A glutamate sits on a strand of our target, a bacterial protein of the nuclear transport factor 2 family, placing a negative charge in an otherwise greasy stretch of isoleucine, leucine and valine. A nanobody (VHH) is modeled against this stretch and a neighboring helix. Every structure here is computed, and every verdict on binding is a prediction from a modeled interface, not a measurement.

Target sequence: MILLFLAIGSSDNSDSKKTTKDPRTQRIESQFSQWDGSHRNLVKLIKESMNDAKSFEHVETSYWDMGEYLIVKTTFRGKNAFGGVVKNWVKAKVDLDGNILEVLEQGP

Starting nanobody: EVQLVESGGGVVQPGGSLRLSCAASGFTFSLFAMYWYRQAAGIERELIASISGGGRTNYVDSVKGRFTISRDNSENTMYLQMNSLRAEDTGLYYCATQVNLGGDGTTVWGQGTLVTVSS

In silico complex, binder last:
């Protein structure tokens, strides 16, 4: 009965920078939830404009780094005006601090 | 609640000009693209011009060079400058937007403003 040592990496937080990513990448990534990858401010905007915000369910978020801004696409489910649960997506232009600059498209 | 109200329609001779306005309320106007549609009698509404939140414009070929879409985000208003008007431009003109982000792409419409081009 050998192994029991797998408890290693739990080192302290003394050097707290657990990422070697540059500051710009950290700035961008801080806009997104570590739990489900959702973009915090875009989800807030979507919920404010939904028929039934409490029905919101995040499905997927992707982003594209365009240099001075991001394009962020969020796919989600929610109830439409008729009560049916539908899957929708929204694309937005977002600055490097997470502010929504404009809504570009939505669908399916 | 989102409201769009068109104005500026009227009767004009061929070759004349009109300027339409679309007053918007109930949403953060600067974030959303805005659209002009027109509807002639017996025909489906057709998109004729669009302007993004950032000011980028697009036109259908039949109005390029004659119509100019613009917006004033500080006044929550979109405009359509219509020059060199023709009889086929007669119709009901609507502004529209898609601000209901969870509603299957539901379009919000104004009530329309009538443009009549006749001698």

Numbering runs sequentially along each chain, with no antibody scheme. In the binder's CDR1 loop, Leu31 nestles against target Leu45, Ile100, Leu101 and that glutamate, Glu102. It also shares a backbone hydrogen bond with target Val103, on which binder Phe32 rests. In CDR2, the Gly53 and Gly54 backbones hydrogen-bond to Glu102, and Arg56 adds a salt bridge. In CDR3, the Gln98 backbone bonds to target Gln106, while the binder's own Leu101 lies against target Leu45, Ile46, Ser49, Val90 and Val103.

Each round makes substitutions in the parent, the best binder so far, and is judged against it.

Round 1 tries S30W/L101H/G102V, and predicted affinity falls sharply. The variant has no reliable placement on the target. Putting a polar histidine into the hydrophobic seat of binder Leu101 is a plausible cause, though two small residues grow at the same time.

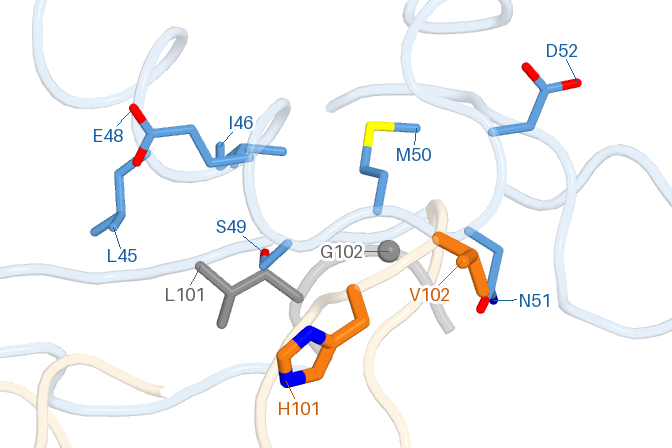
L101H/G102V laid onto the parent's pose near target Leu45, Ile46 and Ser49, with old side chains gray, new ones orange and target residues blue. The close-ups each come from a single predicted structure, whose polar contacts are dashed; only those that persist from model to model count as bonds in the text.

Round 2 tests N100Y, which is predicted to bind far more tightly. Binder Asn100 only brushes target Ser49, Asn51 and Gln106. Tyr100 makes a backbone hydrogen bond to Gln106, and binder Leu101 now pairs backbone to backbone with Ser49. Since these gains involve the main chain, the tyrosine may help by settling the loop's shape. This design becomes the parent.

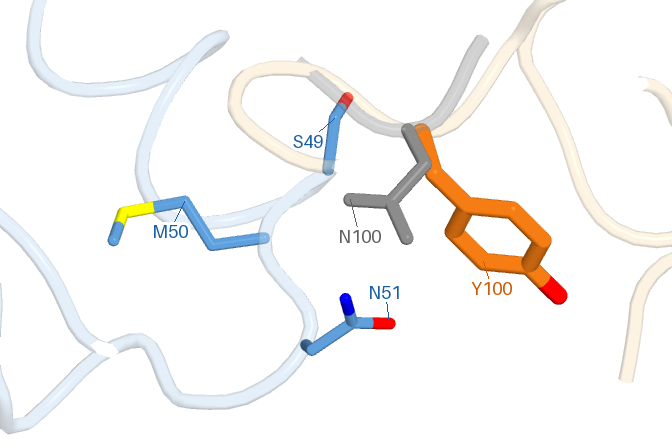
N100Y beside target Ser49, Met50 and Asn51.

In round 3, F32L/G54R/G103N scores far below the parent. The model cannot place it with confidence. It gives up the aromatic ring on target Val103 and two glycines, whose lack of a side chain may allow tight turns and a close approach.

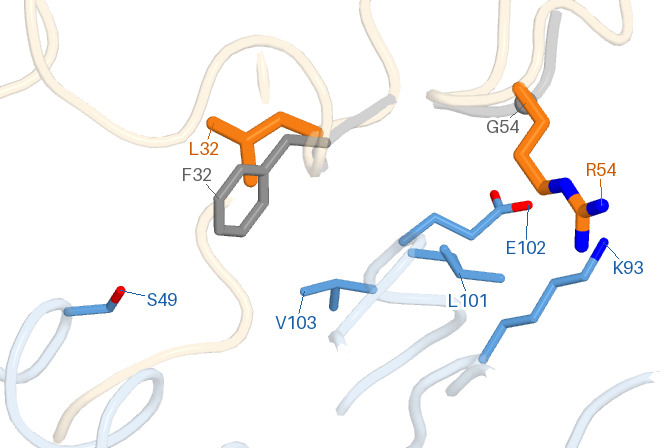
F32L/G54R overlaid on the parent's pose, with target Glu102 and Val103.

Round 4 makes one substitution, V99L, predicted to be strongly deleterious. Binder Val99 merely grazes target Ser49, yet the leucine variant finds no convincing pose. The contacts do not explain why so modest a change costs so much.

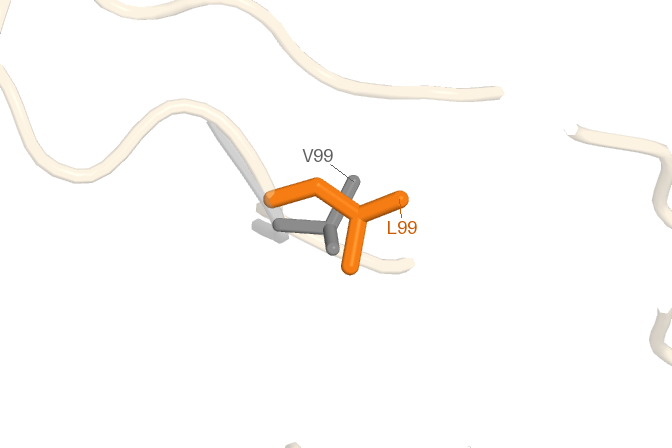
V99L, with no target residue near enough to draw.

With F32T/G53Y/R56Y, round 5 comes out far behind in the prediction. No dependable complex emerges. Tyrosine cannot replace the charge that binder Arg56 offers target Glu102, and threonine has less surface than phenylalanine to cover Val103, so either loss could contribute.

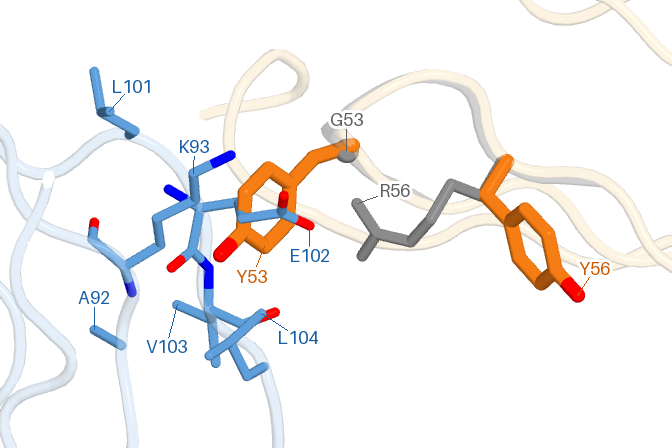
G53Y/R56Y superimposed on the parent's pose near target Lys93 and Glu102.

Round 6 brings S30Y/L31V/Y100H, and predicted affinity drops steeply. Binder Val31 keeps the backbone bond to target Val103 but no longer packs against target Leu45 or Leu101, suggesting that valine is too short. On the binder, Tyr30 makes only light contact and His100 keeps the bond to Gln106, though neither can be cleared of blame.

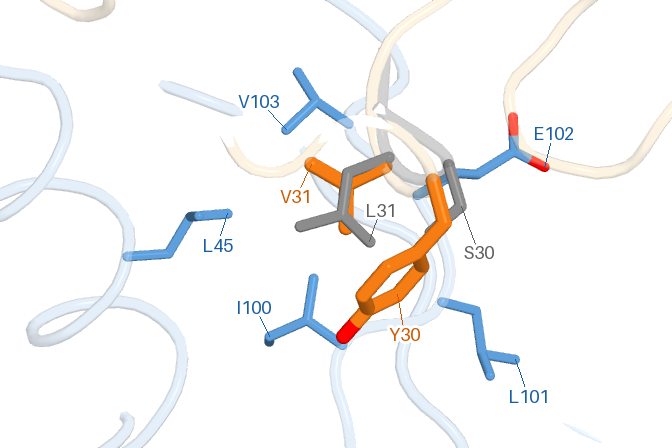
S30Y/L31V beside target Leu45, Ile100 and Leu101.

Round 7, S30L/Y100H/G102N, is predicted to bind much more weakly. Binder His100 loses the backbone bond to target Gln106, while Gln98 picks one up and Leu30 stays peripheral. Binder Asn102 trades glycine's bond to Gln106 for hydrogen bonds to target Lys79 and Asn88 and packing against Asn80. These exchanges do not readily explain the drop, although this round and the previous one both remove Tyr100.

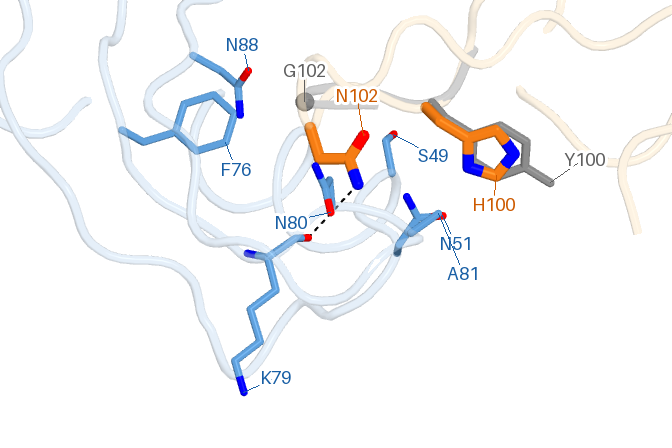
Y100H/G102N with target Ser49, Lys79, Asn80 and Asn88.

Round 8 introduces S30R/F32W/G105L, and predicted affinity rises. The larger ring of binder Trp32 keeps target Val103 and also reaches Ser49. Binder Leu105 packs against target Phe82, where glycine had no steady contact, and binder Asp104 joins it. Binder Leu101 adds packing against Gln106, while Arg30 only skims the surface. Broader coverage probably helps, but no single substitution can take the credit. All three carry forward.

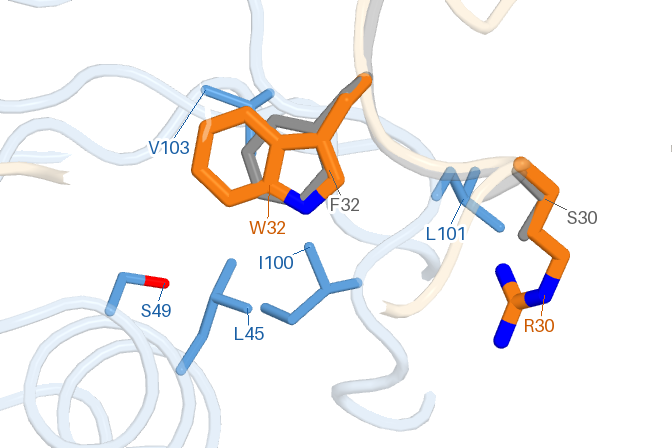
S30R/F32W near target Leu45, Ser49 and Val103.

L31N/G54R/G102L, in round 9, scores far below the new parent. Its position on the target is uncertain. Asparagine puts a polar amide where binder Leu31 meets hydrophobic side chains, a likely penalty on top of any from replacing two glycines.

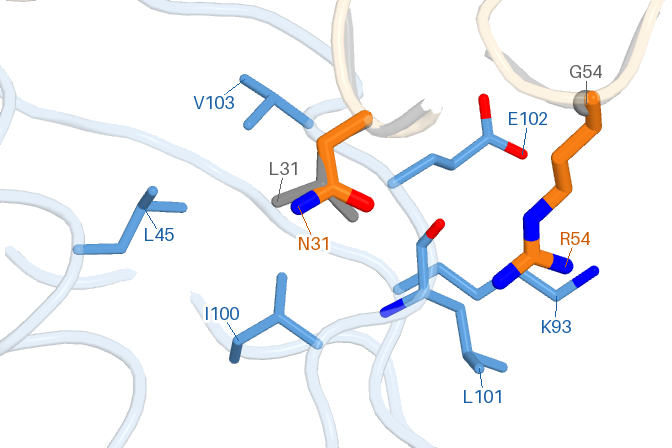
L31N/G54R laid onto the parent's pose, with target Leu45, Ile100 and Glu102.

Round 10 tries R56M/L101F/G102Y, a combination predicted to be highly deleterious. Modeling yields no trustworthy pose. Methionine cannot form the salt bridge to target Glu102, and two adjacent aromatic rings may crowd CDR3 where its backbone meets Ser49.

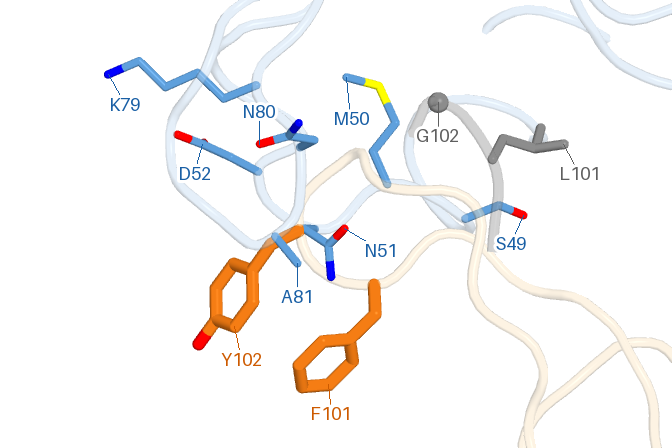
L101F/G102Y overlaid on the parent's pose near target Ser49, Asn51 and Asn80.

In round 11, L31S/W32V/G103L comes out far behind in the prediction. The nanobody has no clear docking position. Shrinking both Leu31 and Trp32 would strip away much of CDR1's cover over target Leu45 and Val103, which may be the reason.

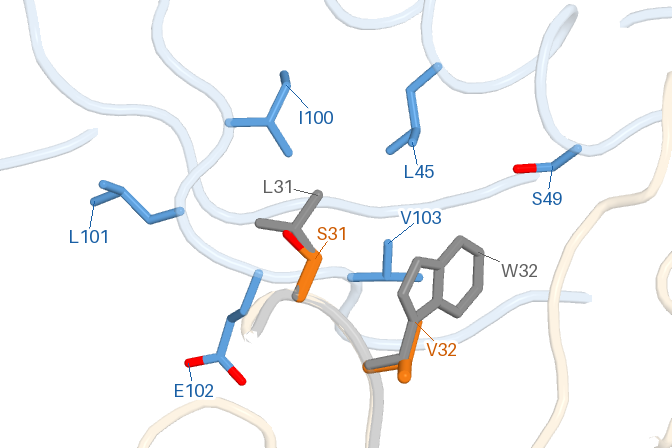
L31S/W32V set on the parent's pose beside target Leu45, Ser49 and Val103.

Round 12 tests W32Y/T57A/G103L, and predicted affinity falls a long way. Without a credible pose, the cause is hard to assign. Tyrosine keeps binder position 32 aromatic and Thr57 has no steady contact to lose, so the leucine replacing Gly103, near target Asn80 and Asn88, is also a suspect.

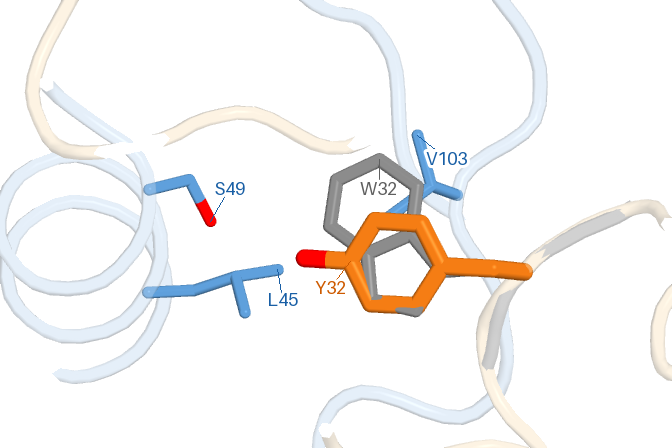
W32Y superimposed on the parent's pose, with target Leu45, Ser49 and Val103.

Round 13 combines W32F/R56S/Y100N and is predicted to bind much more weakly. Binder Phe32 still touches target Val103 but lets go of Ser49, Ser56 loses the salt bridge, and Asn100 loses the bond to Gln106. CDR3 contacts also rearrange: binder Leu101 gains target Leu45 but gives up its backbone pairing with Ser49, and Asp104 swaps Phe82 for a bond to Asn51. Losses across all three loops apparently outweigh the gains.

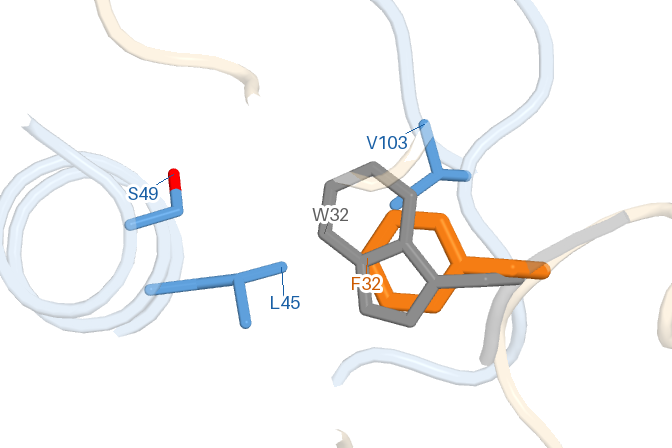
W32F beside target Leu45, Ser49 and Val103.

For round 14, W32V/G102V/G103H scores far below the parent. The model settles on no firm arrangement. Valine probably cannot span target Ser49 and Val103 as tryptophan does, and side chains on both CDR3 glycines may restrict the loop's turn.

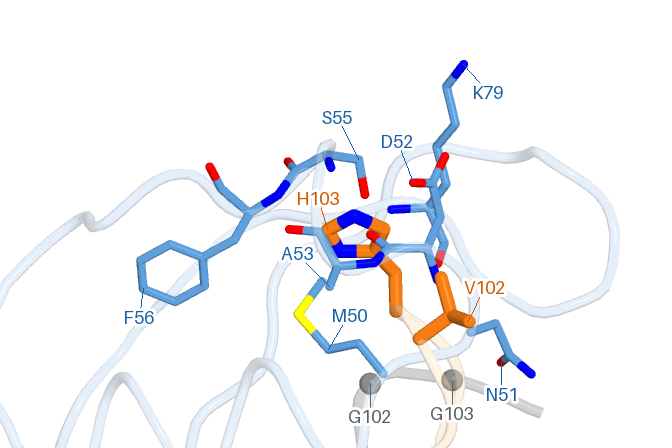
G102V/G103H laid onto the parent's pose near target Met50, Asn51 and Lys79.

Round 15 makes A33P/Q98K/V99N, which comes out ahead in the prediction. Binder Pro33 packs against target Val103, where alanine had no steady contact. Lys98 turns a glancing contact with Gln106 into a backbone hydrogen bond, while Asn99 touches the target only lightly.

The pose shifts as well. Binder Trp32 gains target Leu45 and Gln106, and Ser52 bonds to Glu102, while Leu31 stops packing against Ile100 and Glu102. Binder Tyr100 releases Gln106 and now sits against target Ser49, Phe76, Asn88 and Val90. The benefit may lie in this overall reseating, and the three substitutions pass together into the new parent.

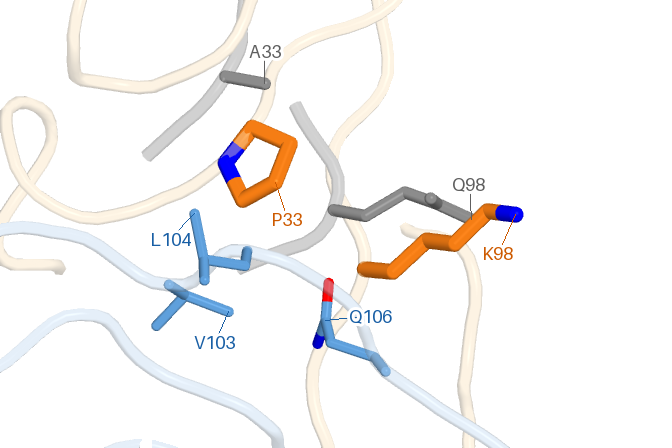
A33P/Q98K with target Val103, Leu104 and Gln106.

Round 16 tries T28E/L101I/D104K, and predicted affinity falls heavily. Binder Ile101 still rests on target Asn51 but lacks leucine's backbone bonds to Ser49 and Asn51, perhaps because branching near the main chain constrains it. Lys104 loses aspartate's packing against target Val86, Glu28 makes no steady contact, and Lys98 loses its bond to Gln106. Binder Tyr100 picks up contacts with Met50, Asn51 and Gln106, apparently too little to compensate.

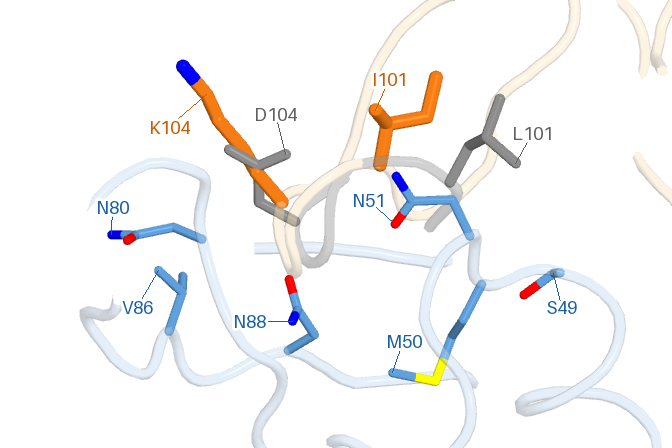
L101I/D104K near target Ser49, Asn51, Val86 and Asn88.

In round 17, G54F/R56T/Y100F is predicted to be strongly deleterious. Binder Phe54 keeps the backbone bond to target Glu102 and adds packing, but Thr56 loses the salt bridge. Phe100 occupies much the same place as tyrosine, yet has no hydroxyl to bond with the backbone of target Trp89. Extra nonpolar contact seems a poor trade for these polar links.

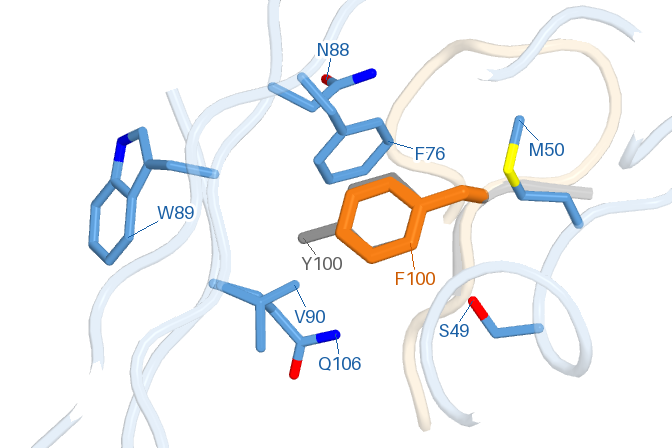
Y100F among target Ser49, Phe76, Trp89 and Val90.

Round 18 brings W32L/G54Y/D104K, predicted to bind far more weakly. No reliable pose is found. Leucine is unlikely to match the reach of binder Trp32 across target Leu45, Ser49, Val103 and Gln106, though added bulk at binder position 54 and reversed charge at 104 could also matter.

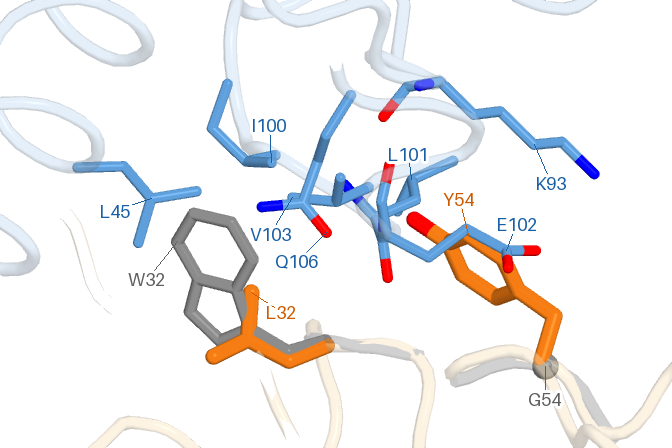
W32L/G54Y overlaid on the parent's pose, with target Leu45, Glu102, Val103 and Gln106.

The best design overall is the one from round 15, carrying S30R/F32W/A33P/Q98K/V99N/N100Y/G105L. It is predicted to bind far more tightly than the starting nanobody, and its interface is modeled with confidence.

Final nanobody: EVQLVESGGGVVQPGGSLRLSCAASGFTFRLWPMYWYRQAAGIERELIASISGGGRTNYVDSVKGRFTISRDNSENTMYLQMNSLRAEDTGLYYCATKNYLGGDLTTVWGQGTLVTVSS

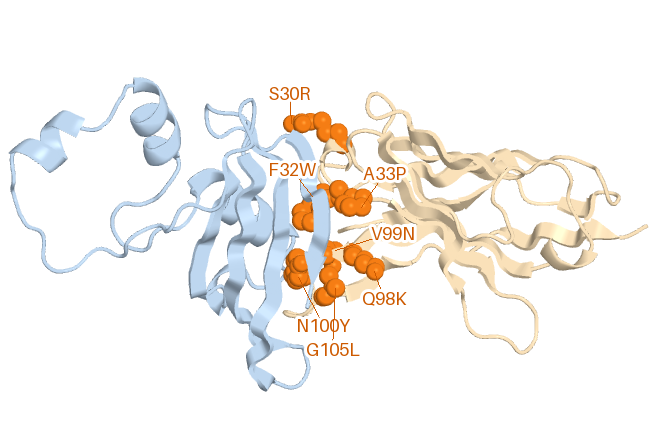
The whole final complex, with the target pale blue, the binder pale orange and side chains that differ from the start as orange spheres.

So what does this target want? In CDR1, the predictions favor generous hydrophobic cover over target Leu45 and Val103: a leucine at binder position 31, with its backbone paired to Val103, and a large aromatic at 32, backed in the best design by Pro33. In CDR2, they favor polar partners for target Glu102, with hydrogen bonds from Ser52 and the Gly54 backbone and a positive charge from Arg56.

In CDR3, tyrosine at 100 is the only substitution with a predicted benefit on its own. In the final pose, its ring lies against target Phe76 and Val90 while its hydroxyl reaches the Trp89 backbone. Much of the loop grips through its main chain, with binder residues 100 to 103 bonding to target Ser49, Asn51, Ala81 and Asn88. The predictions favor keeping leucine at 101 and glycines at 102 and 103, followed by Asp104 against target Val86 and Leu105 against Gln106 and Gly107.

They disfavor smaller or polar side chains at binder positions 31 and 32, removal of Arg56 or Tyr100, bulk in place of Gly54, Gly102 or Gly103, and leucine at 99. Most of those changes appear only in combinations, so each is a likely hazard whose individual cost remains unknown.